The target was a DUF2691 domain-containing protein from Carnobacterium.

Target sequence: MNGLIIDDNDRDYTSLKNVFDAIENEQENYNWLITAIEYAPVNPKIKLYEKPYTWITGEDLTKLANTDDGFWIWGVFSGFAKNITKEDVLKSPLPFADGYTGFWNADLTIQHPLASIELVEWDGGLFLAITENQVILNRLKEAFPASQDLKKYNLEP

Starting minibinder sequence: MEESKFAEFIEILRQFFKILRKKFKRFRKKAKKNNDDSGDLEKFIKEKRKERKVIREEIREFYKTGSPRSFDKFLKSFIKSLKAMKRFQ

Structure prediction before any mutation:
Amino acid sequence: MNGLIIDDNDRDYTSLKNVFDAIENEQENYNWLITAIEYAPVNPKIKLYEKPYTWITGEDLTKLANTDDGFWIWGVFSGFAKNITKEDVLKSPLPFADGYTGFWNADLTIQHPLASIELVEWDGGLFLAITENQVILNRLKEAFPASQDLKKYNLEP
Amino acid sequence: MEESKFAEFIEILRQFFKILRKKFKRFRKKAKKNNDDSGDLEKFIKEKRKERKVIREEIREFYKTGSPRSFDKFLKSFIKSLKAMKRFQ
Repeated sequence: MNGLIIDDNDRDYTSLKNVFDAIENEQENYNWLITAIEYAPVNPKIKLYEKPYTWITGEDLTKLANTDDGFWIWGVFSGFAKNITKEDVLKSPLPFADGYTGFWNADLTIQHPLASIELVEWDGGLFLAITENQVILNRLKEAFPASQDLKKYNLEP
Repeated sequence: MEESKFAEFIEILRQFFKILRKKFKRFRKKAKKNNDDSGDLEKFIKEKRKERKVIREEIREFYKTGSPRSFDKFLKSFIKSLKAMKRFQ
């Protein structure tokens, strides 16, 4: 399992729109479970934070990011292959962020056992990507050159 | 109309959290290099986490009410957090 951390860059990496542009909309290849939601929307009628989770297609998540580029203070985005059902996803505990220590381990894991990718908006200032999908990680590195390997970041003080 | 108010708020949030992150990153680096084994560092980190939780709750309250008073509470909490971080610069 590999990972990337973005904690500094000229381009705003806390913008989900900018992240999705960077990965050339690869998020559309997945369905997404969003948990640990702390989102400040441009449109106050968007109420993502009123539920313990949101299940959304990659296409609709892309539309949300493009039409309401708000501010994610917290968010765990677990990506699933299209053939994985919501019913099966909800049989596992919901991923969380505040107080979860696993992001900072040398041995990286994705919290949801069926997920292929985990993206994290962390405390309004960090972005994490944890996946075996090297295409996504390489595109993020190209778009955010100040990004760092998460395993190395976790081993170095 | 309401969206413009929240768009301005979001821009303020982006700038504030960017500042907090940079100061906290420098603080962690300095504290680790100095091998600070006093209880003051741990106490500061715990209080900072509590202050961030309060700030997040005030952001949610602003979205519920849309009021200038809720915005003012957020600003006061944020300024307090910045002042606390200056002690460790």

All structures and binding outcomes described here came from computational prediction, and none was measured.

We began with Arg21→His, in the binder's first helix, where the arginine lay against the target's Asp7 and Gly125. When it was introduced, the predicted complex was tighter, and this candidate became the current lead. The histidine sat against target Gly125 and Leu126, while binder Arg28 gained a hydrogen bond to target Tyr153 and binder Arg49 a salt bridge to target Asp98. A compact ring may have suited this spot better than a long, flexible chain.

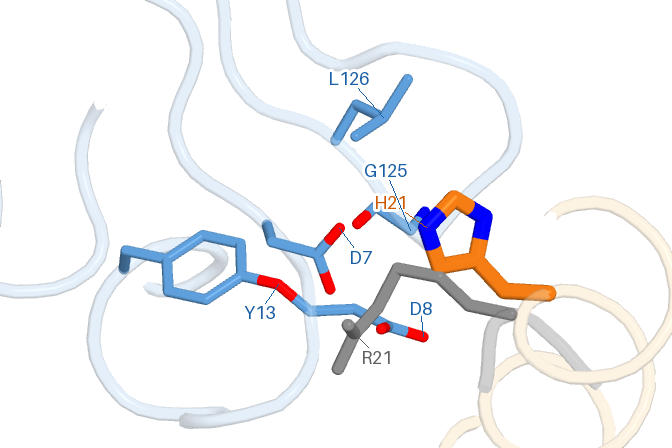
Arg21→His near target Asp7, Gly125 and Leu126, with the old side chain in gray, the new one in orange and target residues in blue. The close-ups each come from a single predicted structure, whose polar contacts are dashed; the description keeps to bonds found in a majority of the models.

Next came Phe17→His, replacing a ring that touched the target's Phe71, Ile73 and Gly124. We saw essentially no effect on predicted affinity, and the lead stood. The histidine still reached Phe71 and Ile73, so a more polar ring seemed tolerable here.

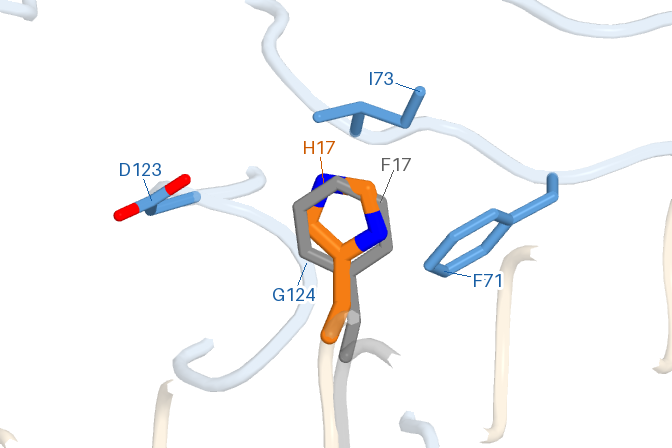
Phe17→His beside target Phe71, Ile73 and Gly124.

We then tried Leu13→Val/Phe17→Val/Phe24→Trp/Arg28→His. Binder Leu13 shared target Phe71 with Phe17, Phe24 had no stable partner, and Arg28 bonded to target Tyr153. Once these were adopted, the binder was predicted to hold far more loosely. Both valines still touched Phe71, but contact with target Ile73 went, and His28 lay against target Trp122 instead of bonding to Tyr153. No single substitution could be blamed.

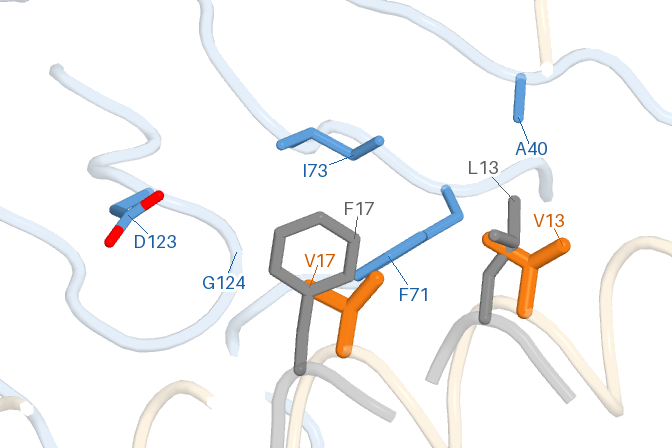
Phe17→Val and Leu13→Val near target Phe71, Ile73 and Gly124.

Phe17→Tyr/Lys25→Asp/Arg28→Ser/Tyr63→Arg involved both interface helices. Beyond the contacts of positions 17 and 28, Lys25 formed a salt bridge with target Asp7, and Tyr63 rested on target Ala40, Pro41 and Pro44, hydrogen-bonding to the Pro41 backbone. Placed in the current lead, the set shifted predicted binding very unfavorably. No reliable bound structure emerged, though putting an acid beside Asp7 and removing the tyrosine ring were both plausible costs.

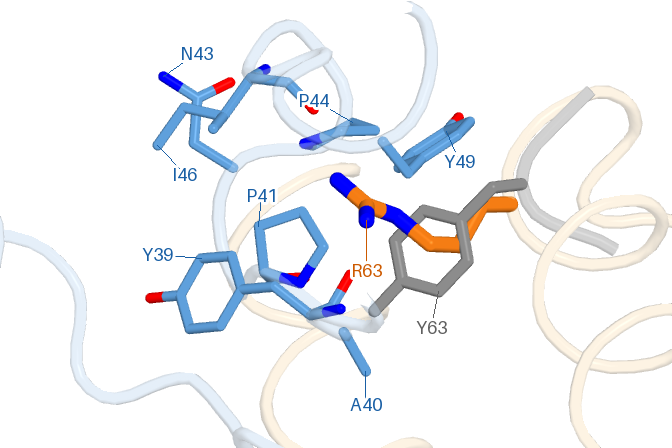
Tyr63→Arg, overlaid on the earlier design's pose, near target Ala40, Pro41 and Pro44.

Leu13→Asn altered only the leucine lying against the target's Phe71. The prediction flagged a large affinity loss, and the binder could no longer be placed with confidence. An amide is costly to bury, so this aromatic surface probably needed a nonpolar partner at position 13.

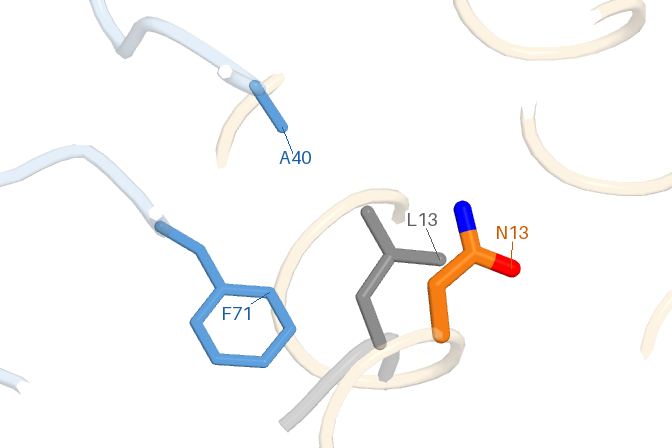
Leu13→Asn, overlaid on the earlier design's pose, beside target Ala40 and Phe71.

In Phe6→Tyr/Arg28→Met/Lys53→Ala/Ile59→Val, the original Phe6 touched target Val42 and Pro44, Arg28 bonded to target Tyr153, Lys53 had no lasting contact, and Ile59 grazed target Ile73. With these introduced, the modelled complex was much weaker. Its geometry was too uncertain to point to a cause.

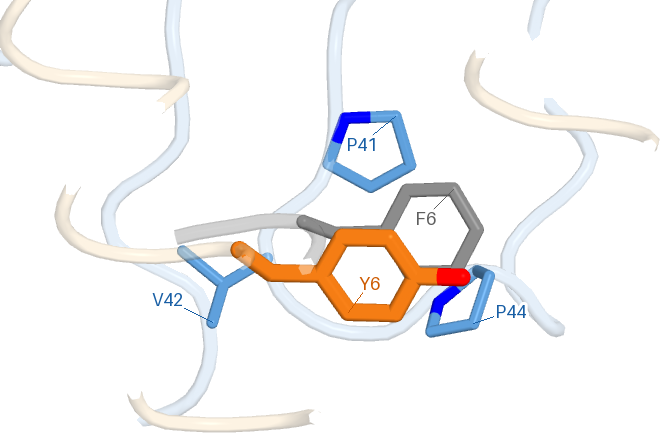
Phe6→Tyr beside target Pro41, Val42 and Pro44.

Arg14→Phe/Phe17→Asn/Arg52→Phe changed two residues touching target Phe71, along with Arg52, which paired with target Asp123. The expected effect on affinity was strongly detrimental. There was no dependable pose to inspect, although a phenylalanine at 52 could not have kept the salt bridge.

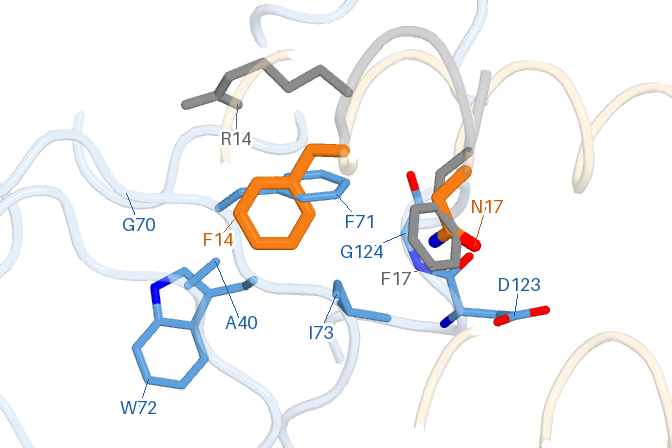
Arg14→Phe and Phe17→Asn, overlaid on the earlier design's pose, near target Phe71, Ile73 and Gly124.

Another candidate carried Phe6→Tyr alone, at the ring resting on the target's Val42 and Pro44. With it adopted, the binder was predicted to bind far more loosely, and no convincing pose was found. The added hydroxyl may have crowded this nonpolar loop or lacked a bonding partner. It could also have been enough to account for the earlier set containing it.

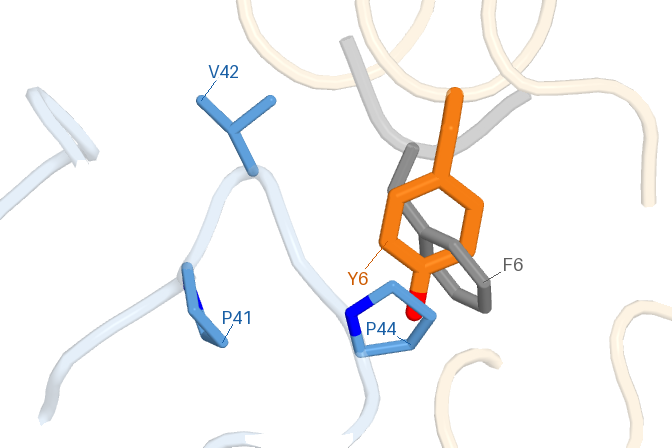
Phe6→Tyr on its own, near target Pro41, Val42 and Pro44.

Leu13→Glu/His21→Ala/Tyr63→Ala replaced the residues covering target Phe71, the Gly125 and Leu126 pair, and the stretch around Pro41, respectively. In the current lead, this moved computed binding sharply for the worse and left the pose unresolved. Burying a charge while removing two rings probably disturbed several patches at once.

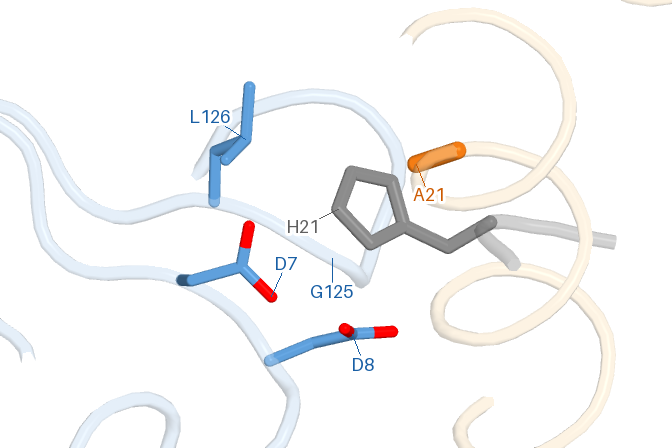
His21→Ala, overlaid on the earlier design's pose, near target Asp7, Gly125 and Leu126.

We moved to Leu13→Val/Arg14→Tyr/His21→Asn/Lys48→Tyr. The first two originals touched target Phe71, His21 touched target Gly125 and Leu126, and Lys48 paired with target Asp123. This was flagged for a large predicted loss of affinity. Without a trustworthy structure, the shorter side chain at 13 and the missing charge at 48 remained only suspects.

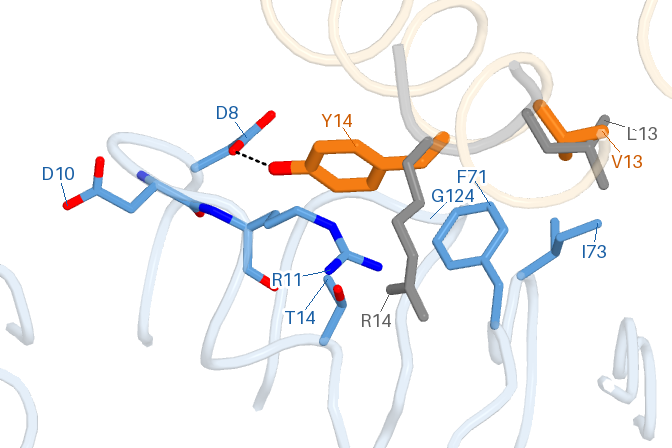
Arg14→Tyr and Leu13→Val near target Phe71, Ile73 and Gly124.

Phe24→Met concerned a ring with no consistent target contact. When it was introduced, the predicted complex was weaker. The methionine found no partner either, and binder Arg28 lost its bond to target Tyr153. The ring may have helped indirectly, but the contacts did not settle that.

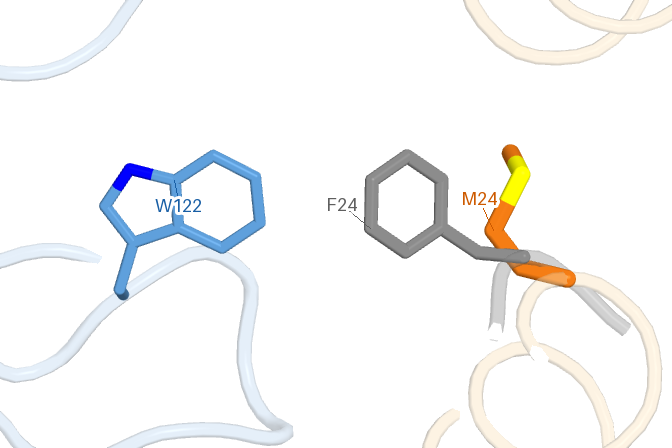
Phe24→Met near target Trp122.

With Arg14→Lys/Phe17→Val/Lys25→Arg/Lys48→Glu, we revisited two neighbors of target Phe71 and the lysines paired with target Asp7 and Asp123. The predicted effect on affinity was severely detrimental. Lys14 and Val17 still touched Phe71, and Arg25 kept the Asp7 bridge, but Glu48 had no steady partner. Charge reversal at 48 was a likely contributor, though this candidate did not isolate it.

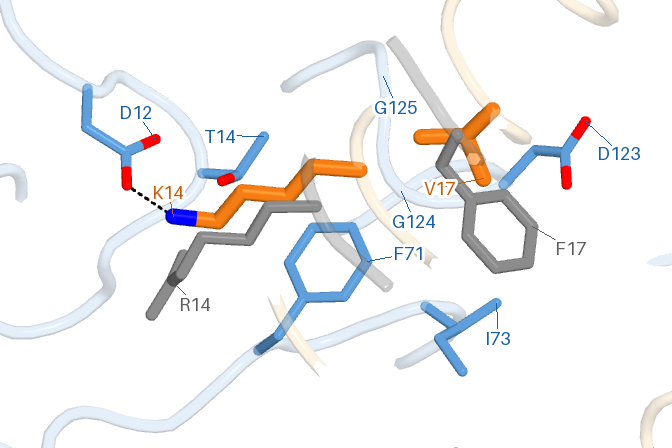
Phe17→Val and Arg14→Lys near target Phe71, Ile73 and Gly124.

Arg49→Gln/Arg52→Asn/Arg56→Lys replaced three arginines on the second helix, bridged respectively to target Asp98, Asp123 and Glu38. Once these were adopted, the binder was expected to bind more tightly, and the candidate became the current lead. All three new residues engaged Asp98: Gln49 bonded to its backbone, Asn52 added a hydrogen bond, and Lys56 formed a salt bridge. Binder Phe24 also reached target Trp104, while Arg28 lost its bond to target Tyr153. Together, the smaller polar groups may have fitted this acidic loop better than three bulky arginines.

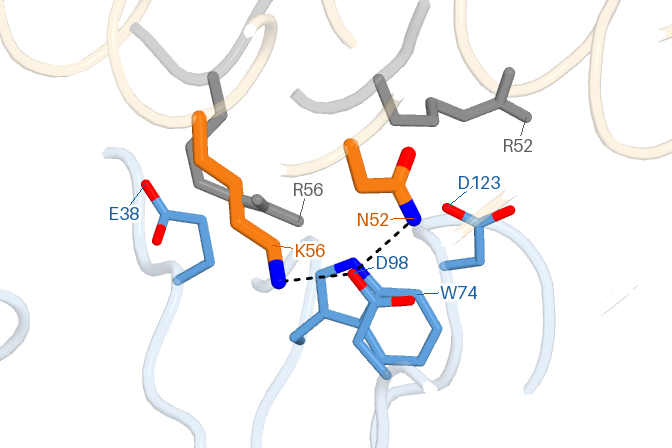
Arg56→Lys and Arg52→Asn among target Glu38, Trp74, Asp98 and Asp123.

Then came Phe17→Ala/Leu20→Arg/Asp36→Gly/Glu47→Lys. Phe17 now touched target Phe71, Ile73, Asp123 and Gly124, Leu20 only brushed Asp123, and the other two had no stable contacts. Placed in the current lead, the set shifted predicted binding favorably and was carried forward. Ala17 still touched Phe71 and Gly124, and Arg20 formed a salt bridge with Asp123. The alanine may have made room for the arginine, and the more positive overall charge may have suited this acidic target, but the contributions could not be separated.

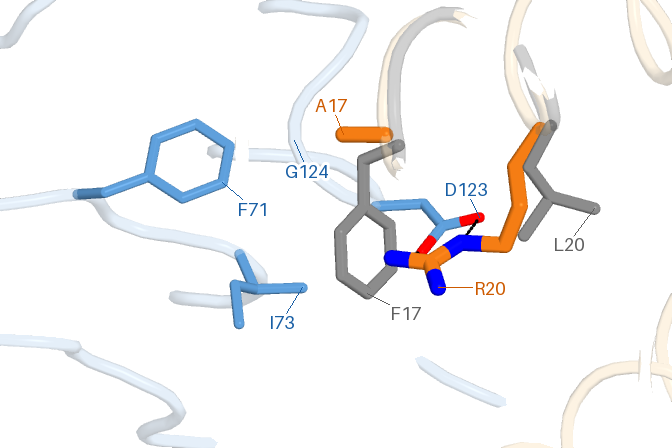
Phe17→Ala and Leu20→Arg near target Phe71, Ile73, Asp123 and Gly124.

In Glu2→Tyr/Ile45→Leu/Lys80→Glu, Glu2 skimmed target Pro44, Ile45 lay against target Gly99, Thr101 and Trp122, and Lys80 sat on the third helix with no regular target partner. The model flagged a large affinity loss. Tyr2 rested on Pro44 and Leu45 kept the isoleucine's partners, but binder Phe6, Ile10 and His21 each lost a contact. That suggested a shifted first helix, without revealing the cause.

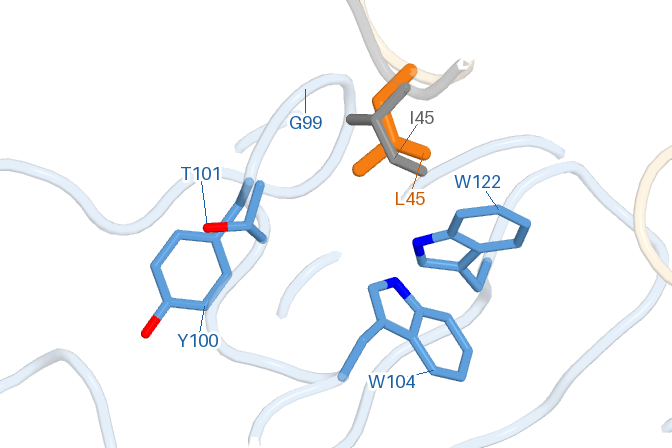
Ile45→Leu among target Gly99, Thr101, Trp104 and Trp122.

Lys48→Glu was then tested alone. The lysine lay along target Trp74 and Trp122 and formed a salt bridge with Asp123. When the glutamate was introduced, the computed complex was far weaker. It placed a negative charge near Asp123, and binder Ile45 lost touch with Trp122. Repulsion in place of attraction was the likely reason, consistent with the earlier set containing this substitution.

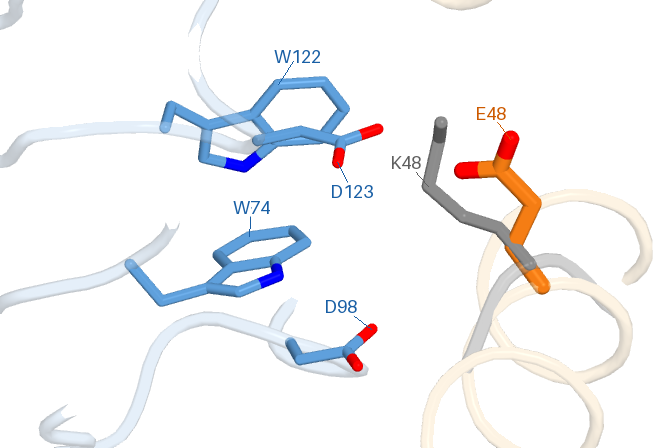
Lys48→Glu beside target Trp74, Trp122 and Asp123.

Glu2→Asn/Glu42→Gln/Tyr63→Asp changed residues that skimmed target Pro44, touched target Thr101 and covered the stretch around target Pro41, respectively. The expected effect on affinity was markedly detrimental. Asn2 had no steady contact and Gln42 kept Thr101, while Asp63 engaged target Lys47 and Tyr49 instead. Binder Glu3 and Ile10 both lost target Val42. The new polar contacts probably could not replace the tyrosine's packing, though that substitution was never tested alone.

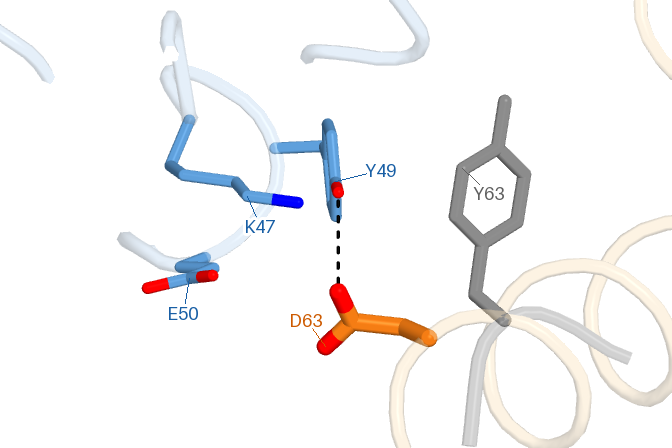
Tyr63→Asp near target Lys47, Tyr49 and Glu50, with the earlier binder overlaid on the new pose.

The best design overall therefore carried Phe17→Ala/Leu20→Arg/Arg21→His/Asp36→Gly/Glu47→Lys/Arg49→Gln/Arg52→Asn/Arg56→Lys. It was predicted to bind far better than the starting design, with a confidently modelled interface.

Final sequence: MEESKFAEFIEILRQFAKIRHKKFKRFRKKAKKNNGDSGDLEKFIKKKQKENKVIKEEIREFYKTGSPRSFDKFLKSFIKSLKAMKRFQ

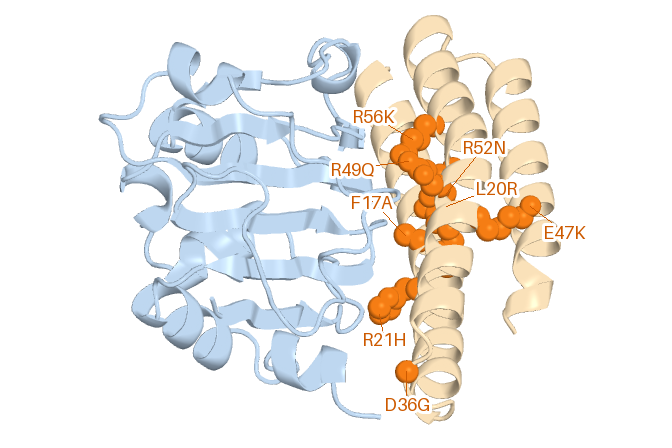
The whole final complex, with the target in pale blue, the binder in pale orange and side chains that differ from the start as orange spheres.

So what did this target want? The predictions favored nonpolar cover for its Phe71 and its Ala40 to Pro44 stretch, supplied by binder Phe6, Ile10, Leu13 and Tyr63. Position 17 could be as small as alanine, at least alongside Arg20. Binder His21 was preferred to arginine beside target Gly125 and Leu126, and binder Phe24 and Ile45 provided nonpolar contact with target Trp122.

Around these patches, the predictions favored positive partners for the target's acids: binder Lys48 and Arg20 for Asp123, Lys25 for Asp7, and Arg60 for Glu38. At target Asp98, they preferred Gln49, Asn52 and Lys56, as a group, to three arginines. The clearest things to avoid, each tested alone, were tyrosine at binder position 6, asparagine at 13, glutamate at 48 and, less severely, methionine at 24. Replacing Tyr63 also looked risky, although that evidence came only from combined substitutions.